The target is a bacterial single-stranded DNA-binding protein.

Target sequence: MAGVNKVILVGRLGRDPEMTYTPSGMAVCKFSIATSKKRKDGNEVTAWHRCTAFGKSGEIIGQYMSKGRELYVEGEIQYGQYEKDGITRYTTDIIVNQFTFIGGRGGGQDSSSQDDSYQNYDSGQGNSNYQNTPQQGPPPQHQMPPDDDIPF

Starting binder sequence: GREIYANYTLLSLEENIRLLRRIMRKARRSPEGRAFLESVFPIEDGGRRYVVLRFRRGDVTIYIMMRLVNDDSEEFQELLREARRLAEEQR

Computed backbone of the complex, before any changes:
């Protein structure tokens, strides 16, 4: 694998985050971050960056962020396009993989993920569970994804 | 536009390989209602890693999420590289 795809943003939300949940319960949090810079002629230019955070990150951002609040984001840029009314439209999205609250309302600075819970795995116990669950009639549902489970 | 999510988190590696092959076959065959593979990217949730295949069908965005099992399978990795190439070809 060659190359780096990394975006770093610090800015403010233009509106409250939009929260949705996948059927499996994973949070999907969508928001936009505004960044501004002053040009040589003194005018200010604002760029809006569309961001999506999945899972725990999305849940926390959606719970704690609101319009006007500042956020630090690290992510990966993804490009898309679609056609509407005969016109090709291009999209740019930032998939969030790290975030930090900035300028907190007192006390927001101790939010850091410092323990790797999976590092505390007792490998012996996990292996035992895998070995001792031979398939036996309890699953009422299919595991195989039939064609109707692929949504296209 | 609408967003559709399909999460596959309980599959074995072998089942993931079969699923990814079926997804790729469907993606290559779709002459109408064109769902094309737009991007492939990783995400992490709760210490678990996933790969996401993002498809486009009109103004509908489809996310197929597959959990990455702790596995060095060359066959699975080759399929992921094929998916990334397909996404580049559909630009």
């Amino acid at each position: 694998m060659a190359g780096v795809n990394k975006v770093i943003l610090v800015g403010r939300l233009g509106r409250d985050p939009e929260m949705t949940y996948t059927p499996s319960g994973m949070a999907v949090c969508k928001f936009s971050i505004a960044t501004s810079k002053k040009r040589k002629d003194g005018n200010e230019v604002t760029a809006w960056h569309r961001c999506t955070a999945f899972g725990k990150s999305g849940e926390i951002i959606g719970q704690y962020m609101s319009k006007g609040r500042e956020l630090y984001v690290e992510g990966e840029i993804q490009y898309g396009q679609y056609e509407k009314d005969g016109i090709t439209r291009y999209t740019t999205d930032i998939i969030v993989n790290q975030f930090t609250f900035i300028g907190g309302r007192g006390g927001g600075q101790d939010s850091s993920s410092q323990d790797d819970s999976y590092q505390n795995y007792d490998s012996g116990q996990g292996n035992s569970n895998y070995q001792n669950t031979p398939q036996q009639g309890p699953p009422p549902q299919h595991q195989m994804p039939p064609d109707d489970d692929i949504p296209f | 536009g609408r967003e559709i999510y399909a999460n596959y988190t309980l599959l074995s590696l072998e089942e993931n390989i079969r699923l990814l092959r079926r997804i790729m076959r469907k993606a290559r065959r779709s002459p109408e209602g064109r769902a094309f593979l737009e991007s492939v990217f990783p995400i992490e949730d709760g210490g678990r890693r996933y790969v996401v295949l993002r498809f486009r069908r009109g103004d509908v965005t489809i996310y197929i999420m597959m959990r990455l099992v702790n596995d060095d399978s060359e066959e699975f990795q080759e399929l992921l590289r094929e998916a990334r190439r397909l996404a580049e070809e559909q630009r």

Every structure and outcome described here reflects a computational model's view of the interface, and none is a laboratory measurement.

## Round 1: R84Y

The first mutation replaces Arg84, which lies in the binder's second helix and makes no persistent contact with the target. Per the model, binding after R84Y moves neither up nor down to any clear degree relative to the starting design, which remains the parent. The binder settles into a different pose, but Tyr84 finds no lasting partner either. The position probably lies too far from the interface for its charge to matter.

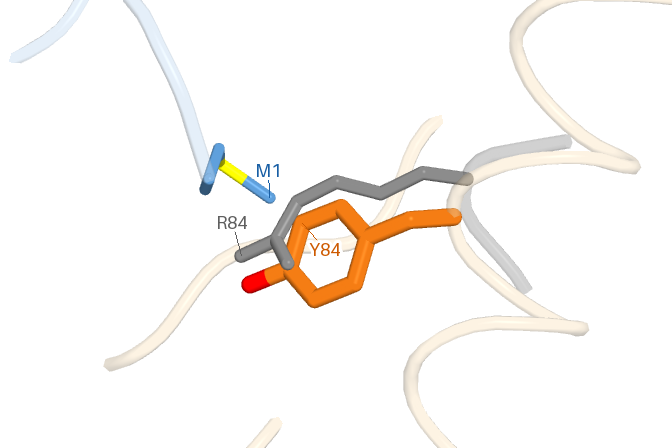
The R84Y site with target Met1, showing the old side chain in gray, the new one in orange and the target in blue. Here and below, any dashes link polar atoms that lie close in one sampled model; the text goes by what most predictions agree on, which may be fewer bonds.

## Round 2: Y5F

Tyr5, in the binder's first strand, rests against target Thr22 and Val28. If the binder is given Y5F, it is expected to bind the target about as well as before, so the parent is retained. Phe5 keeps both contacts, suggesting that the ring does the work and the hydroxyl is dispensable. Elsewhere, binder Ile43 reaches target Met26 and binder Arg91 reaches target Tyr79, while binder Ser39 loses its hydrogen bond to target Gln78.

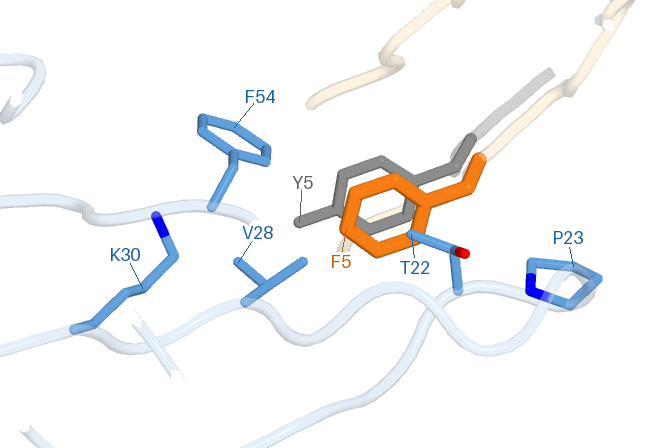
The Y5F site with target Thr22, Pro23, Val28, Lys30 and Phe54.

## Round 3: F55L

Phe55, in the binder's third strand, lies against Phe152, the last residue of the target. With F55L, the predicted affinity falls, and the mutation is discarded. The model cannot place this binder reliably, so the contacts of Leu55 are unknown. Leucine is still hydrophobic, but it may lack the particular size and shape that let phenylalanine fit beside the target's ring.

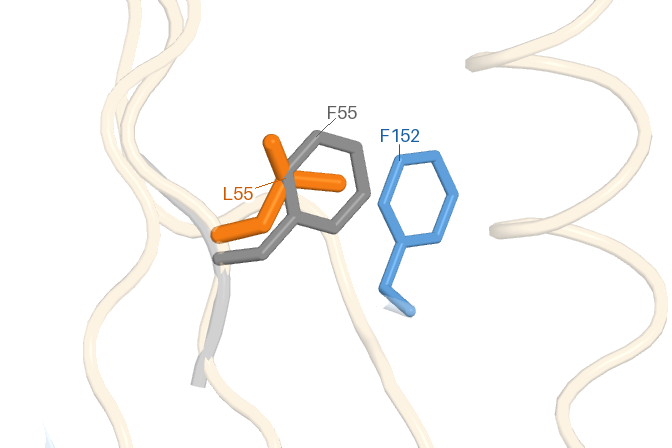
The F55L site with target Phe152.

## Round 4: I43V

Ile43 belongs to the binder's second strand and touches target Phe54. The modeled complex suggests that I43V loosens binding relative to the parent, which therefore stands. No trustworthy pose emerges for this variant. Valine is shorter by a single carbon, and one plausible reading is that the full reach of isoleucine is needed to meet the aromatic ring.

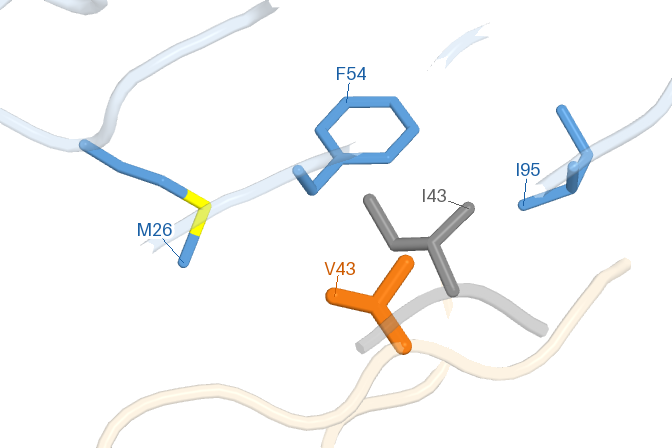
The I43V site with target Met26, Phe54 and Ile95.

## Round 5: F41Y

On the same binder strand, Phe41 sits against target Gln78 and Ile95. Per the model, binding after F41Y moves sharply downward, and the mutation is rejected. The binder's placement is again too uncertain to yield contacts. The added hydroxyl may crowd a close-fitting site, or become buried without a hydrogen-bonding partner. Phenylalanine and tyrosine, interchangeable at binder position 5, appear not to be so here.

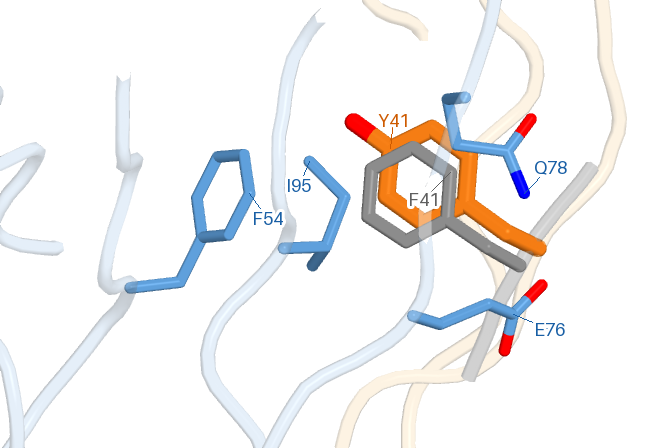
The F41Y site with target Phe54, Glu76, Gln78 and Ile95.

## Round 6: V40I

The neighboring binder residue, Val40, only grazes target Gln78. Given V40I, the binder is predicted to bind the target better, and this variant becomes the parent. Ile40 is just as marginal to the interface, and some contacts disappear: binder Arg22 leaves target Pro146, while binder Lys26 and Arg57 lose hydrogen bonds to the backbone of target Asp147 and Pro151, respectively. The contacts thus do not explain the gain. The larger side chain might instead steady the binder's own strand.

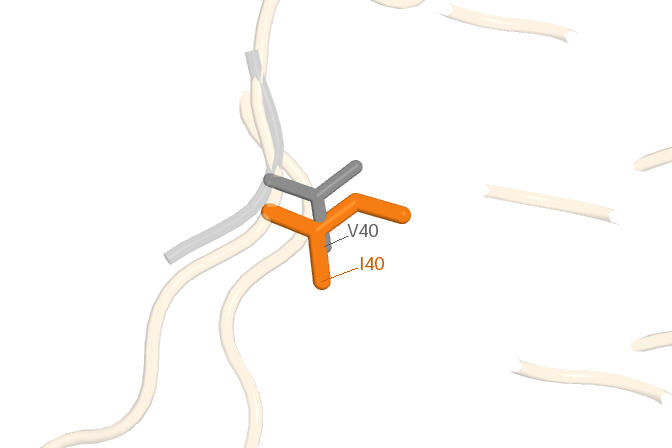
The V40I site, with no target residue near enough to be drawn.

## Round 7: E74P

Glu74, in the binder's second helix, has no stable partner on the target. With E74P, the computed affinity stays roughly where it was, and the V40I parent is kept. Pro74 is likewise clear of the target. Proline often disrupts helices, but this residue lies near the beginning of one, where its rigid backbone is more easily accommodated.

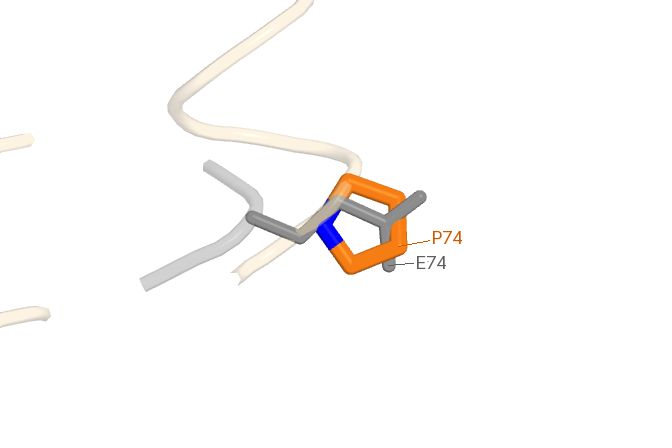
The E74P site, with no target residue within drawing range.

## Round 8: R22Y

Arg22, in the binder's first helix, forms a salt bridge with target Asp147 and leans on target Ile150, both in the C-terminal tail. The modeled complex suggests that R22Y weakens binding, so arginine stays. Tyr22 touches target Met144, Asp147 and Ile150 and hydrogen-bonds to both the side chain and backbone of Asp147, while binder Asp59 gains a salt bridge to target Lys84. However, binder Ile23 and Lys26 lose target Ile150, and binder Ile64 loses target Pro151. A neutral ring seems to suit this acidic tail less well than a flexible, positive side chain, however many neighbors it touches.

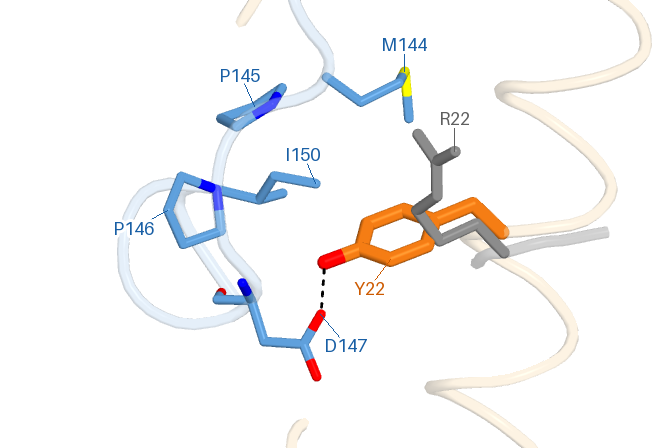
The R22Y site with target Met144, Pro145, Pro146, Asp147 and Ile150.

## Round 9: F55Y

This round returns to binder Phe55 and its contact with target Phe152. Per the model, binding after F55Y moves downward, and the parent is unchanged. Tyr55 still meets Phe152, but the pose alters. Binder Tyr5, Tyr8 and Leu11 pick up target Phe54, Pro145 and Gln143, respectively, whereas binder Ile23, Ala35 and Ile64 release target Ile150, Phe152 and Pro151. Since both leucine and tyrosine fare worse, the site probably needs a ring that is also wholly nonpolar.

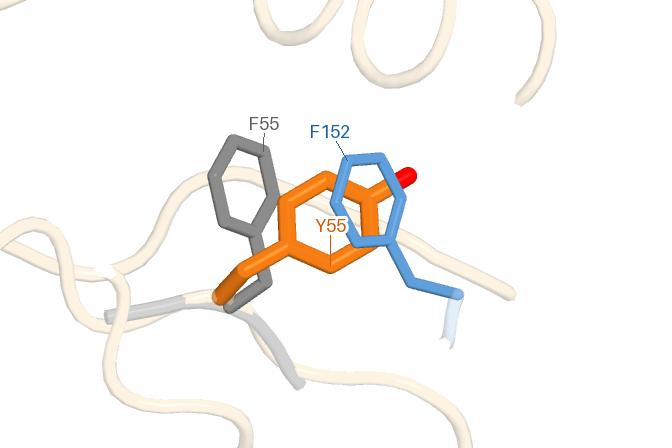
The F55Y site with target Phe152.

## Round 10: R67K

Arg67, in the binder's fourth strand, brushes target Asn127. If the binder carries R67K, it is expected to bind much as the parent does, and the mutation is not adopted. Lys67 has no lasting target contact. Binder Tyr8 and Glu15 now touch target Pro145 and Met144, respectively, and binder Arg57 recovers its hydrogen bond to the backbone of target Pro151. The glancing arginine contact apparently contributes little.

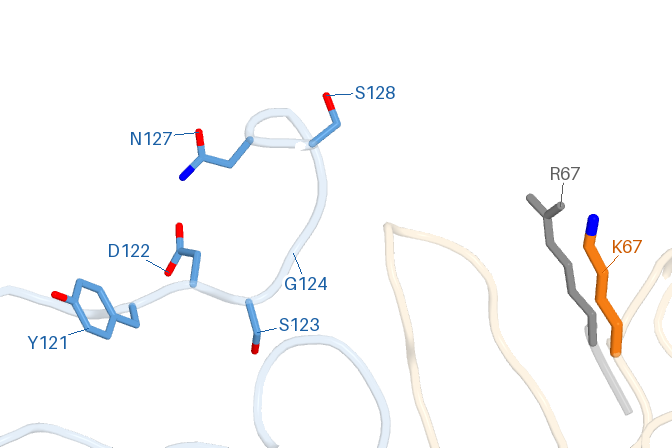
The R67K site with target Tyr121, Asp122, Ser123, Gly124, Asn127 and Ser128.

## Round 11: I62V

Ile62, also in the binder's fourth strand, rests against target Pro151. With I62V, the predicted affinity drops, and isoleucine is retained. Val62 still reaches Pro151, but binder Ile64 no longer does. Binder Ile23 also loses target Ile150, and binder Arg56 loses its hydrogen bond to the backbone of target Gln81. New contacts form earlier in the tail, from binder Tyr8 to target Pro145 and from binder Leu19 and Arg22 to target Met144. The smaller side chain may leave the tail's tip less snugly seated. As in the R22Y and F55Y variants, gains further up the tail do not seem to compensate.

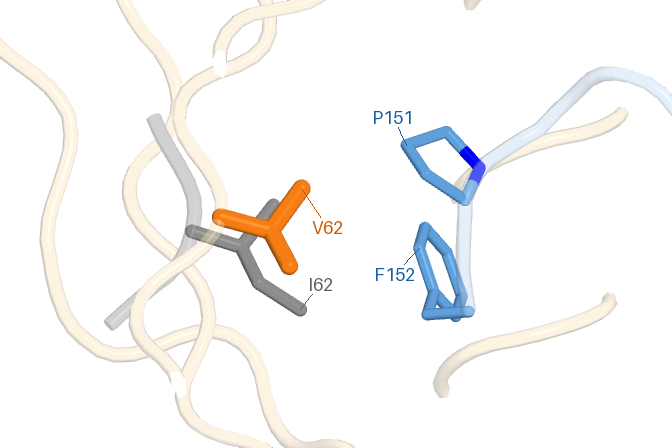
The I62V site with target Pro151 and Phe152.

## Round 12: R18K

Arg18 lies in the binder's first helix and does not consistently touch the target. The modeled complex suggests that R18K leaves binding essentially unchanged, so the parent stands. Lys18 skims target Met144, which binder Glu15 now contacts as well. A swap that conserves charge at the edge of the interface probably alters too little to register.

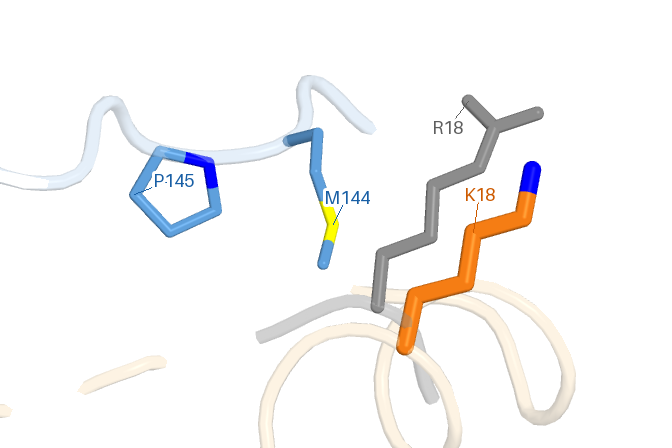
The R18K site with target Met144 and Pro145.

## Round 13: L11G

Leu11, in the loop after the binder's first strand, makes only fleeting contact with target Gln143. Per the model, binding after L11G moves strongly upward, and L11G/V40I becomes the parent. The binder adopts a new pose, yet Gly11 has no steady partner, so direct contacts do not account for the improvement. Glycine permits backbone angles that are unfavorable for leucine, and it may let the loop turn so that the surrounding structure fits the target better.

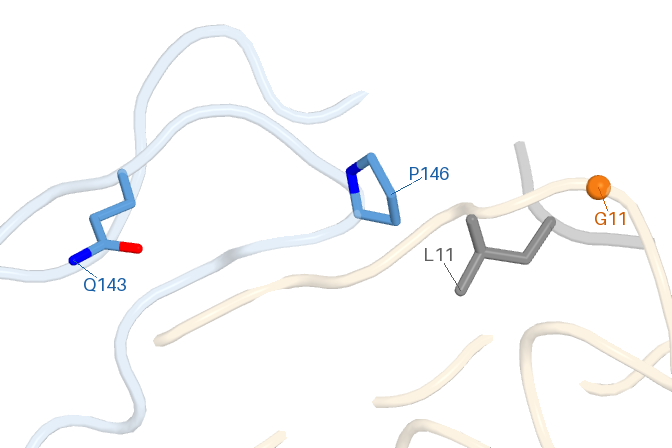
The L11G site with target Gln143 and Pro146.

## Round 14: N7E

Asn7, in the binder's first strand, touches and hydrogen-bonds to target Ser24. Given N7E, the binder is predicted to bind more tightly, and the mutation is carried forward into the new parent. The pose adjusts, and Glu7 lies against target Thr22, hydrogen-bonding to the side chains of Thr22 and Ser24 and to the Ser24 backbone. Binder Asp45 also gains contact with target Met26. The longer side chain and its carboxylate appear well suited to accept hydrogen bonds from the hydroxyls and backbone amide clustered at this target loop.

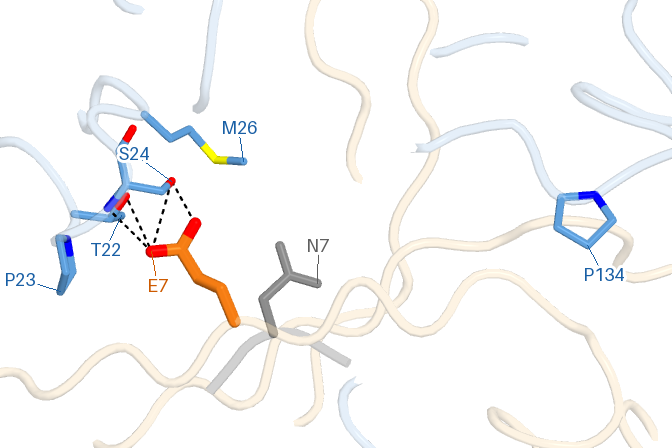
The N7E site with target Thr22, Pro23, Ser24, Met26 and Pro134.

## Round 15: R54E

Arg54, in the binder's third strand, forms a salt bridge with target Asp93. With R54E, the computed affinity falls steeply, and the mutation is dropped. Glu54 holds no stable contact with the target. Binder Glu7 no longer rests on target Thr22, and binder Lys26 loses hydrogen bonds to the backbone of target Asp147 and Ile150. Binder Leu19 gains target Met144, and binder Ser30 and Ile62 gain target Phe152. The likeliest cause of the decline is the charge reversal, which replaces attraction to Asp93 with repulsion.

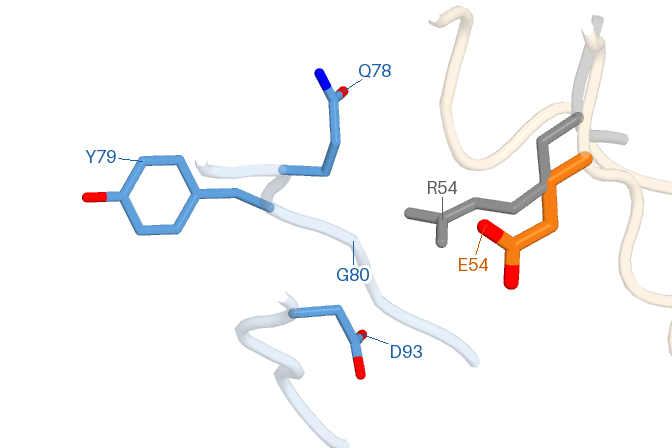
The R54E site with target Gln78, Tyr79, Gly80 and Asp93.

## The resulting design

The best design is N7E/L11G/V40I. It is predicted to bind far better than the starting binder, and its interface is modeled with confidence.

Final binder sequence: GREIYAEYTLGSLEENIRLLRRIMRKARRSPEGRAFLESIFPIEDGGRRYVVLRFRRGDVTIYIMMRLVNDDSEEFQELLREARRLAEEQR

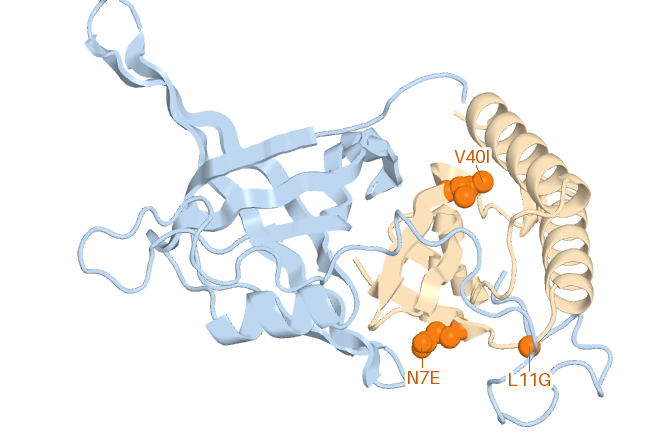
The whole final complex, with the target in pale blue, the binder in pale orange and the side chains that differ from the start as orange spheres.

## What this target asks of a binder

The predictions favor a binder that engages two regions. On the target's strands, binder Phe41 and Ile43 cover a largely nonpolar patch formed by Met26, Phe54 and Ile95, with untested support from binder Tyr50, Tyr63 and Met65. Around this patch, the model prefers arginine at binder position 54 opposite target Asp93 and glutamate at position 7 beside target Thr22 and Ser24. Position 5 accepts tyrosine or phenylalanine.

The second region is the target's tail, where Ile150, Pro151 and Phe152 nestle among binder Ile23, Phe55, Ile62 and Ile64, and binder Lys26 hydrogen-bonds to the backbone. Here the predictions favor full-sized nonpolar side chains, together with arginine at binder position 22 to pair with target Asp147 and Asp149. Glycine at binder position 11 and isoleucine at 40 are also favored, probably for indirect reasons, while the substitutions tried at 18, 67, 74 and 84 make little difference.

By the same predictions, a design should avoid shrinking binder residues 43, 55 or 62, adding a hydroxyl to the rings at 41 or 55, and giving up the positive charge at 22 or 54.